# Substitutions in a minibinder against a *Halapricum desulfuricans* chemotaxis signal transduction protein

Target, a chemotaxis signal transduction protein from *Halapricum desulfuricans*: MTQAGPSAAVLTFTLGEEWCCVEISRIRGVVKHESVTPTSEGPPQVVGTMEYRGEETPVVDPGSVIKAADSQDADHVIIFEQEGQQVGWLVDRAHEVTTVPDPEVDPVTDNEYVHGVIGERLWVEPRRVNDVITDTGS

Starting binder: SRYERILEIYVEIMRGDAPEVIERMVERGEEPDVERVLRNLGGIQVFFRAEELGLPPEVAEELARRVRRVVEESLEEFRRRHQ

Here is the predicted structure of the unmutated complex.
């Protein structure tokens, strides 16, 4: 086997016409886009900020990092927490949680932000995407 | 527990989506009530699919209770805005 699949449930979401998924264990929450205060300044990946559970949280367009389609009709923000920091992803729509007990994962080369493809969904690694925000030198 | 995070995520999605579902039902001329809104929300069949999702029956029942409460609250808010 060249690629192990996710060990738990995934949240399916969209970026433009691109279907994606991420392990639900990495997610702290999902909220509506209207909670975001837009910003025109700062790093190019950051599109705004919001408050989530009492913490100011930068919100980013993950499509620019993953090299997926950008979205202009965002409905949701997916909130991640890693190493005590929160990062939000502006996505078109969060859809559903599904289990993937025996996935056939198609490998992806040349994209460090994606574990592989499950069906027609890009299985994203959120830590590497969010490291771009937190490390600034990634 | 690990199940609480799954419950919270589903509830947050449903809380965000329910007002839009209610508005679309009204636009179609369909009167919104709790059962109809629940039927129109995606993923509401968690109780019937508990083993497919790896949820114990009592967790699935708790999810159903929380989603119903979200729908009830969304309907109350909708009616308030339209009176």
């Amino acid at each position: 086997m060249t690629q192990a699949g996710p060990s738990a449930a995934v949240l399916t979401f969209t970026l433009g016409e691109e279907w994606c998924c991420v392990e639900i264990s990495r997610i702290r929450g999902v909220v509506k886009h209207e909670s975001v205060t837009p910003t025109s300044e700062g790093p190019p990946q950051v599109v705004g900020t919001m408050e989530y559970r009492g913490e100011e949280t930068p919100v980013v367009d993950p499509g620019s990092v993953i090299k997926a389609a950008d979205s202009q009709d965002a409905d949701h923000v997916i909130i991640f927490e890693q190493e005590g920091q929160q990062v939000g992803w502006l996505v078109d729509r969060a859809h559903e949680v599904t289990t993937v007990p025996d996935p056939e994962v198609d490998p992806v080369t040349d994209n460090e932000y994606v574990h592989g493809v499950i069906g027609e969904r890009l299985w994203v690694e959120p830590r590497r995407v969010n490291d771009v925000i937190t490390d600034t030198g990634s | 527990s690990r199940y609480e995070r799954i419950l919270e995520i589903y509830v947050e999605i449903m809380r965000g989506d329910a007002p839009e579902v209610i508005e679309r039902m009204v636009e179609r001329g369909e009167e919104p009530d709790v059962e109809r809104v629940l039927r129109n929300l995606g993923g509401i069949q968690v109780f019937f699919r508990a083993e497919e999702l790896g949820l114990p029956p009592e967790v699935a029942e708790e999810l159903a209770r929380r989603v119903r409460r979200v729908v009830e609250e969304s309907l109350e808010e909708f009616r308030r805005r339209h009176q």

All structures and effects described here are computed, and none is measured by experiment.

## Binder helices 1 and 3

Once p.Glu12Ile is in the sequence, predicted affinity is lower. The substitution trades a carboxylate in binder helix 1 for a branched hydrocarbon. Neither the starting design nor this variant docks reliably, so contacts cannot explain the decline, and the starting design remains the incumbent.

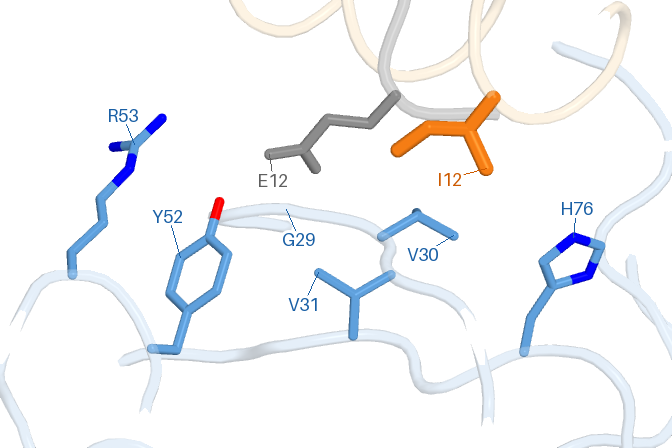
Binder p.Glu12Ile near target Gly29, Val30 and Val31, with the old side chain gray, the new one orange and target residues blue. Each close-up shows one of several predicted models, with close polar atoms joined by dashes; the description keeps to bonds found in a majority of the models.

p.Ile13Val, when placed in the incumbent, shifts predicted binding unfavorably. Valine keeps the branching at this helix 1 position but is a carbon shorter. Lost hydrophobic reach is a possible cause, although the placement is uncertain with either residue.

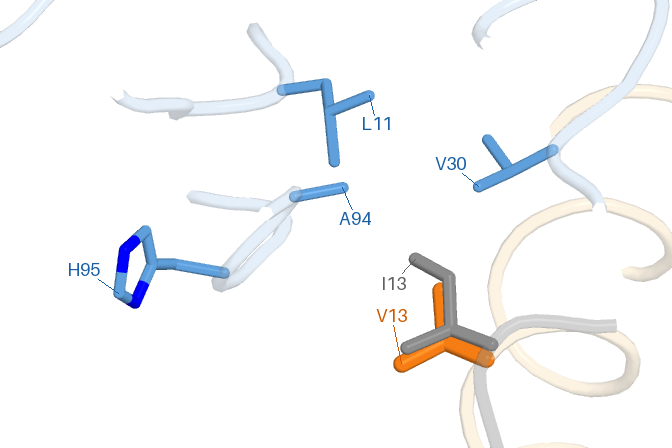
Binder p.Ile13Val with target Leu11, Val30, Ala94 and His95.

In this binder, p.Leu53Asp makes little difference to computed binding. A hydrophobic side chain in helix 3 becomes short and charged. Because neither version has a dependable binding mode, the tie says little about what a formed interface would tolerate, and leucine stays.

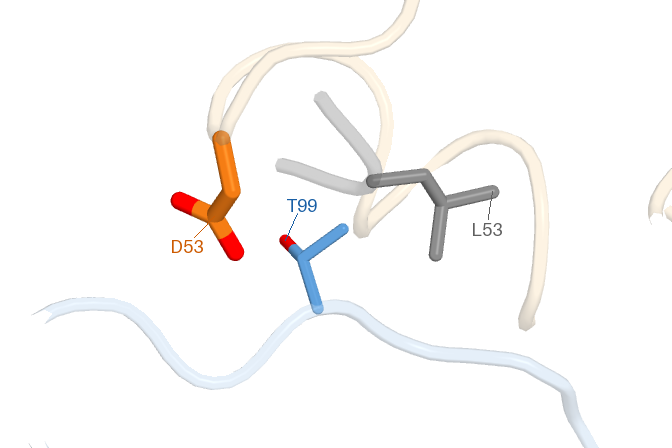
Binder p.Leu53Asp near target Thr99, with the old binder overlaid on the new pose.

For p.Asp17Val, the predicted effect on binding is unfavorable. Helix 1 loses a negative charge and gains a nonpolar, β-branched residue. The docking is unresolved before and after, so no particular contact can be blamed.

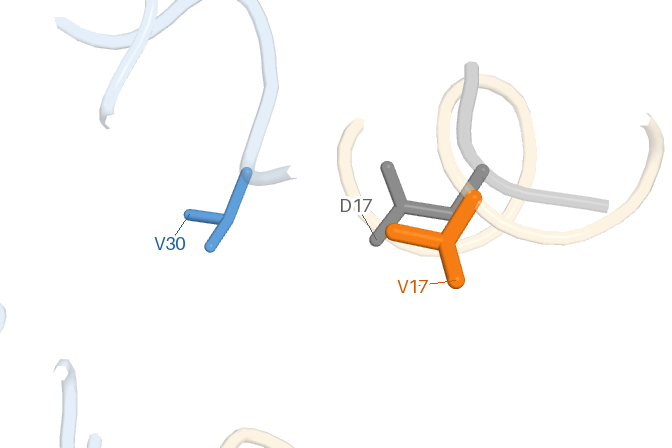
Binder p.Asp17Val near target Val30, with the old binder overlaid on the new pose.

p.Tyr10Trp/p.Asp17Thr, compared with the incumbent, is predicted to roughly preserve affinity. The pair enlarges an aromatic ring in helix 1 and makes position 17 neutral but still polar. The binder still finds no clear placement, and the two effects could be small or could cancel. Neither substitution is kept.

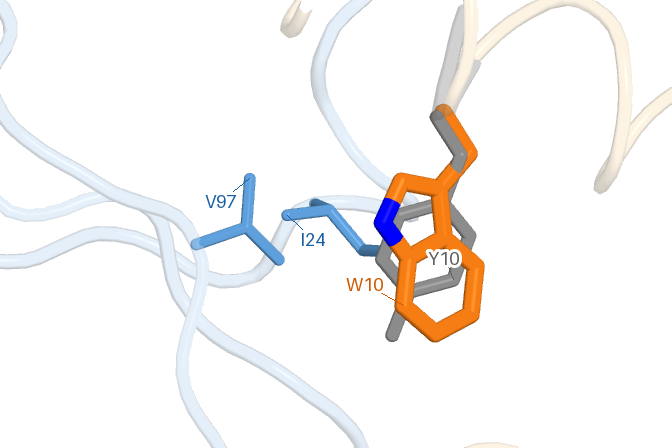
Binder p.Tyr10Trp near target Ile24 and Val97, with the old binder overlaid on the new pose.

With p.Glu20Gln in the sequence, modelled affinity falls. The amide keeps nearly the shape of this helix 1 glutamate while removing its charge. The charge may therefore matter, but the models are too uncertain to identify a partner on the target.

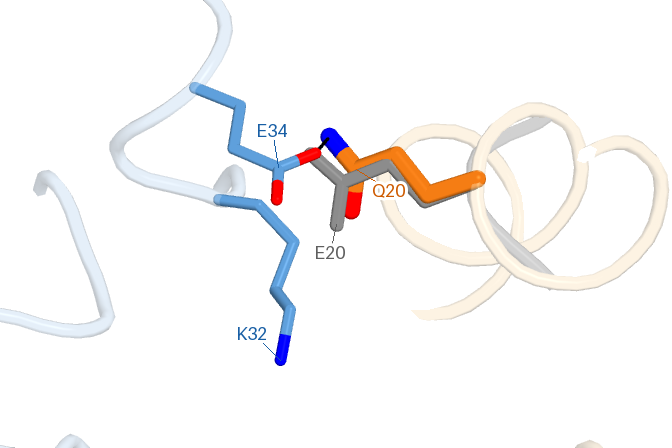
Binder p.Glu20Gln near target Lys32 and Glu34, with the old binder overlaid on the new pose.

## Positions 8 to 13 of binder helix 1

Placing p.Glu8Ser in the incumbent leaves predicted binding about where it was. The glutamate has no reliably modelled position against the target, and the small, neutral serine makes no persistent contact. Glu8 is retained.

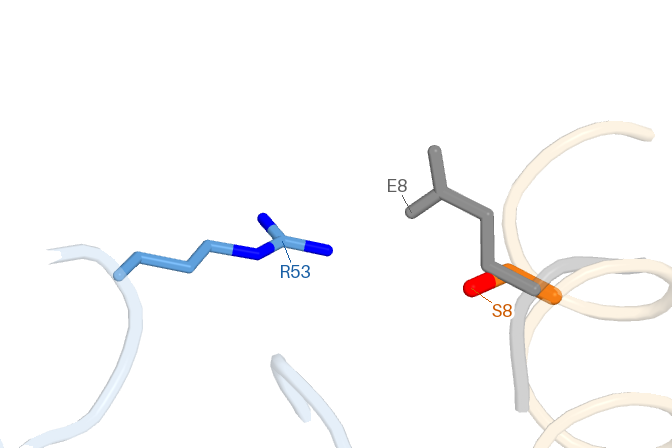
Binder p.Glu8Ser near target Arg53.

In this binder, p.Ile9Glu reduces computed binding. It puts a carboxylate in place of a hydrophobic side chain, which would be costly if the position were buried. That remains conjecture, since both versions dock ambiguously.

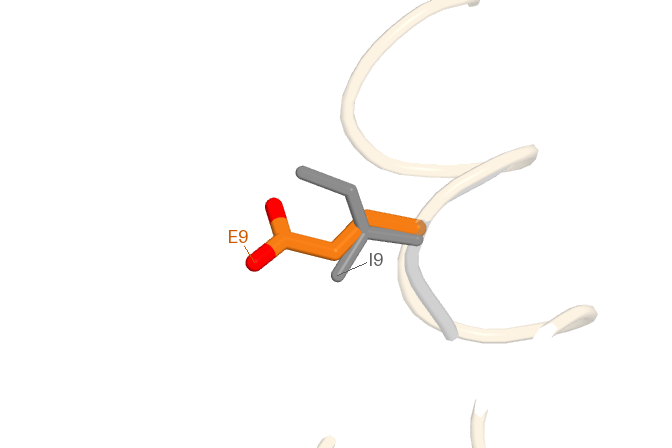
Binder p.Ile9Glu, with the old binder overlaid on the new pose and no target residue near enough to draw.

When p.Ile9Val is evaluated, the prediction is unfavorable. There is again no trustworthy set of contacts to compare. As both a charged and a smaller nonpolar replacement do worse, position 9 may need the size of isoleucine as well as its hydrophobicity.

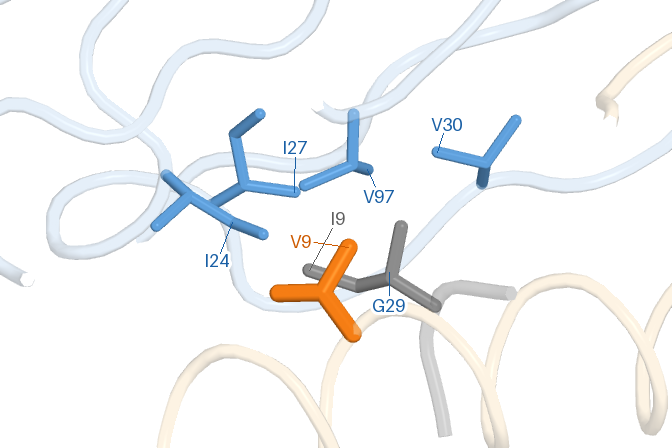
Binder p.Ile9Val with target Ile24, Ile27, Gly29, Val30 and Val97.

p.Tyr10Leu/p.Ile13Val is predicted to reduce affinity relative to the incumbent. The variant removes an aromatic ring and shortens a nearby aliphatic side chain, and its placement stays unresolved. Because p.Ile13Val is unfavorable alone, the decline cannot be assigned to Leu10.

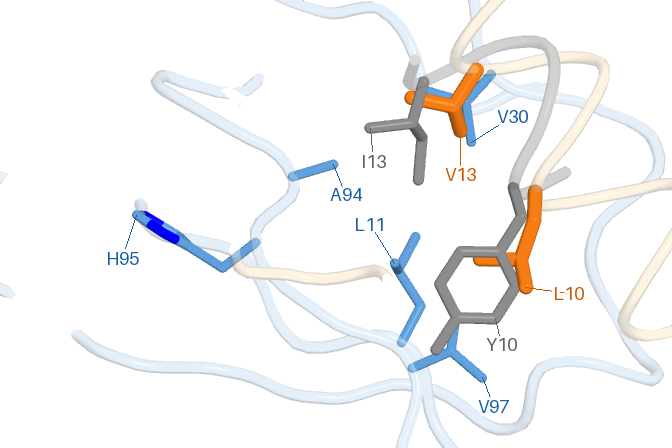
Binder p.Tyr10Leu/p.Ile13Val with target Leu11, Val30, Ala94, His95 and Val97.

Once p.Glu8Gly is introduced, expected affinity is essentially unchanged. Glycine removes the side chain and generally weakens a helix, and the docking remains indefinite. Together with the serine result, this suggests that Glu8 contributes little to the starting design, which is still the incumbent.

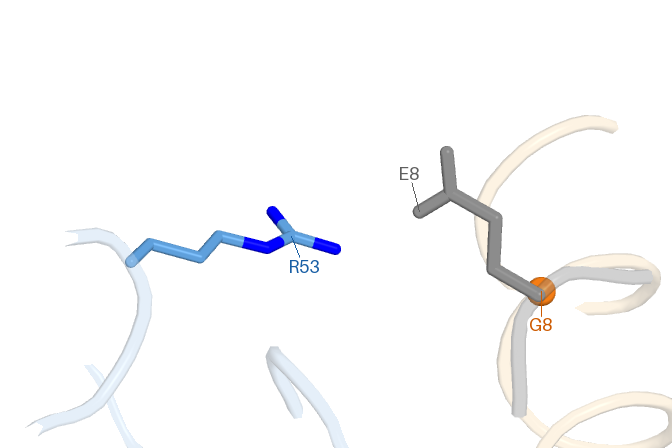
Binder p.Glu8Gly near target Arg53.

p.Glu12Asp, when placed in the incumbent, produces a large favorable shift in predicted binding. With glutamate the binder has no settled position, whereas Asp12 rests against target Val30 and hydrogen-bonds to its backbone in a well-defined complex.

Val30 lies in a target strand, and an exposed strand edge offers backbone groups to a polar partner. Aspartate keeps the carboxylate on a shorter, less flexible arm, which plausibly meets that backbone at a suitable distance. This reading also fits the decline with isoleucine, whose side chain cannot form hydrogen bonds. The variant becomes the incumbent.

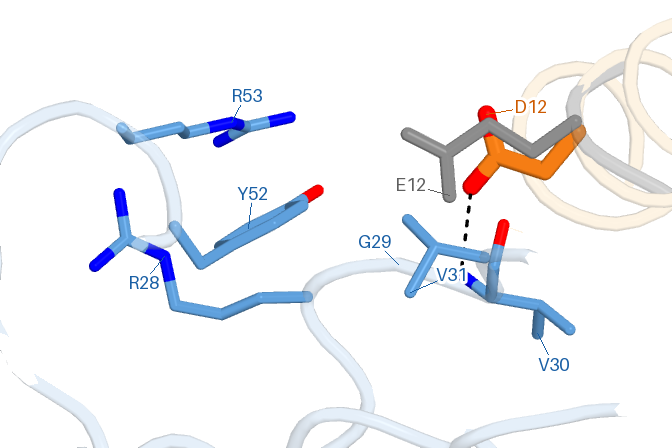
Binder p.Glu12Asp with target Arg28, Gly29, Val30, Val31, Tyr52 and Arg53.

## The two ends of helix 1, with position 64

In this binder, p.Arg5Lys/p.Ala64Val boosts predicted binding. Binder Arg5, early in helix 1, lies against target Ile24 and Ser25 and hydrogen-bonds to the backbones of Ser25 and Ile27. Lys5 keeps the Ile24 packing and the Ile27 bond but gives up Ser25. Position 64, in helix 4, has no lasting contact with the target as either alanine or valine.

Elsewhere, binder Ile9 gains packing against target Val97, while binder Leu53 loses it. The slimmer lysine may let helix 1 seat differently, or Val64 may act through the binder's own fold. The contacts do not settle which substitution helps, and both are carried forward.

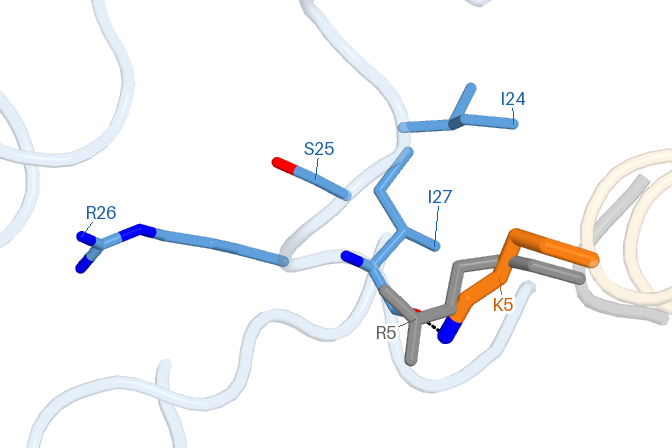
Binder p.Arg5Lys with target Ile24, Ser25, Arg26 and Ile27.

For p.Ile6Leu/p.Glu20Lys, the predicted effect on binding is strongly unfavorable. In the incumbent, binder Ile6 packs against target Val97, and binder Glu20 forms a salt bridge with target Lys32 while lying near the like-charged target Asp75. The variant no longer adopts a defined binding mode.

Lysine at position 20 could relieve the repulsion from Asp75, but it would also set a positive charge against Lys32. Lost charge pairing would agree with the earlier decline for glutamine. Leucine's different branching may also disturb packing at position 6, so the cause is not isolated. Both substitutions are discarded.

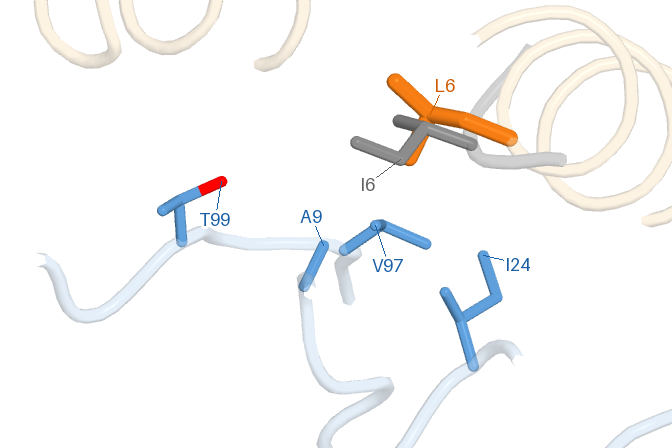
Binder p.Ile6Leu with target Ala9, Ile24, Val97 and Thr99.

## The face toward target residues 30 to 32, with positions 54 and 69

p.Asp12Val/p.Gly54Tyr, compared with the incumbent, is predicted to reduce affinity. Binder Val12 packs against target Val30 and Val31 but lacks the hydrogen bond that Asp12 makes to the Val30 backbone. Binder position 54, in a loop, has no consistent target contact before or after.

The binder also shifts. Its Lys5 gains a hydrogen bond to the backbone of target Ile24, and its Glu8 gains a salt bridge with target Arg53. Binder Ile9 moves from target Ile24 and Ile27 onto Val30, and binder Ile6 leaves target Val97. Hydrophobic contact at position 12 appears to be a poor trade for the backbone bond, although replacing a flexible loop glycine with tyrosine may contribute. The incumbent stands.

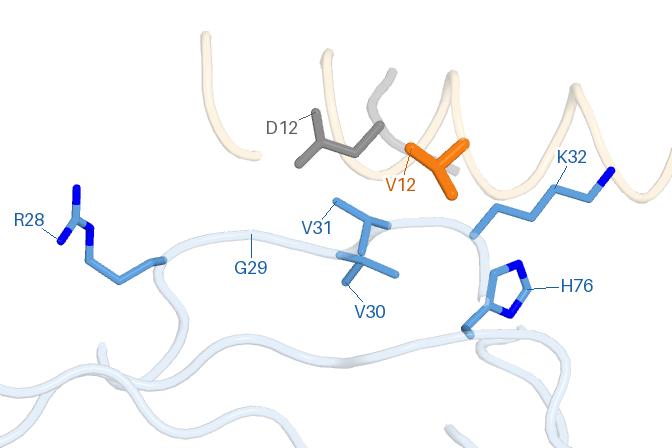
Binder p.Asp12Val with target Arg28, Gly29, Val30, Val31, Lys32 and His76.

Once p.Gly16Leu is in the sequence, predicted affinity is higher. Binder Gly16, in helix 1, only grazes target Lys32, whereas Leu16 nestles against target Val30, Val31, Lys32 and His76. Leucine probably fills space that glycine leaves open, covering the valines and the aliphatic stem of the lysine. It also favors a helical backbone more than glycine does.

The pose adjusts as well. Binder Ile13 reaches target Leu11, binder Glu20 pairs with target Arg93, and binder Leu53 returns to target Val97. In exchange, binder Ile6 loses Val97, and binder Tyr10 loses its packing on target Glu96 and its hydrogen bond to the Val97 backbone. The gain may thus reflect the whole reseating, and this variant becomes the incumbent.

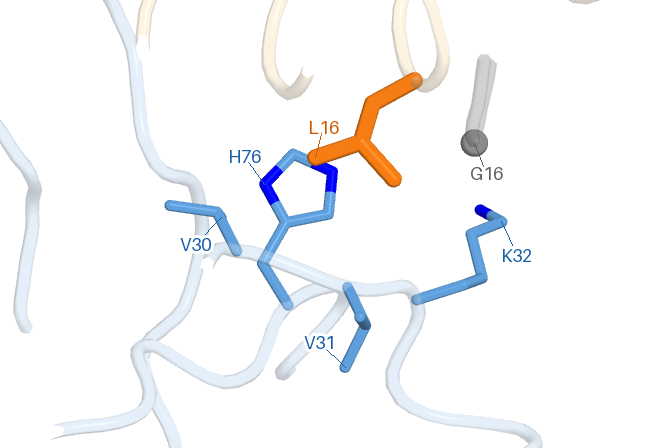
Binder p.Gly16Leu with target Val30, Val31, Lys32 and His76.

p.Arg69Glu, when placed in the incumbent, leaves computed binding much as it was. The substitution reverses a charge in helix 4, where neither side chain engages the target in a sustained way. That probably explains the indifference, and Arg69 stays.

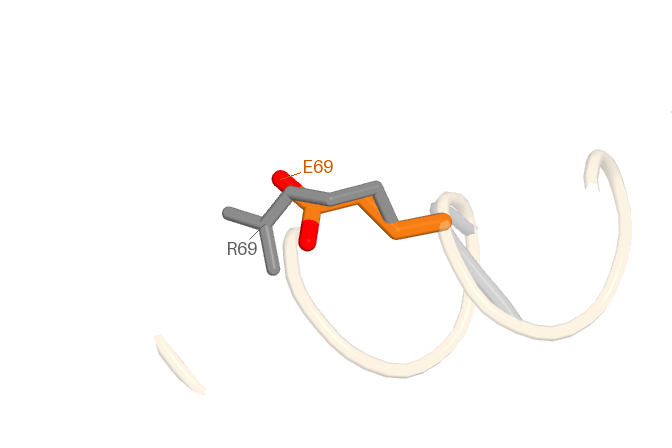
Binder p.Arg69Glu, with no target residue near enough to draw.

## The assembled interface

The best design carries p.Arg5Lys/p.Glu12Asp/p.Gly16Leu/p.Ala64Val. Its predicted binding is far better than that of the starting design, and its interface is modelled with confidence.

Final binder: SRYEKILEIYVDIMRLDAPEVIERMVERGEEPDVERVLRNLGGIQVFFRAEELGLPPEVAEELVRRVRRVVEESLEEFRRRHQ

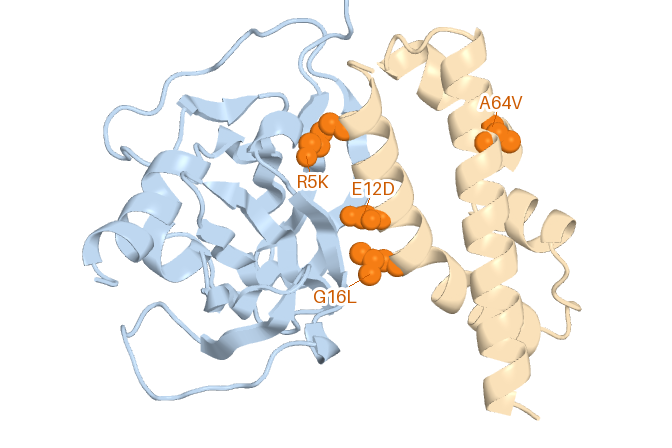
The final complex, with the target pale blue, the binder pale orange and the side chains that differ from the start as orange spheres.

The predictions favor a binder helix that lays hydrophobic side chains along the target's strands and anchors them with backbone hydrogen bonds. The clearest preferences are a short carboxylate at binder position 12, bonded to the backbone of target Val30, and a sizeable aliphatic residue at position 16, covering target Val30 to Lys32 and His76. Binder Lys5 adds a bond to the backbone of target Ile27, although its benefit is not separated from that of Val64.

The rest of the modelled hydrophobic face comes from binder Ile6 on target Ala9 and Ile24, Ile9 on Ile27 and Val97, and Ile13 on Leu11, Val30 and Ala94. Binder Tyr10 and Leu53 also cover target Val97. Complementary charges complete the interface: binder Asp17 and Glu20 pair with target Arg93, while binder Arg49 in helix 3 pairs with target Glu96 and hydrogen-bonds to the Val97 backbone.

The predictions disfavor a longer acid or a nonpolar residue at binder position 12 and an empty position 16. With less certainty, because the evidence comes from poorly docked or paired variants, they also disfavor shortening Ile9 or Ile13, charging position 9, placing valine at 17 and removing the negative charge at 20. The substitutions tried at positions 8 and 69 offer little predicted gain or loss.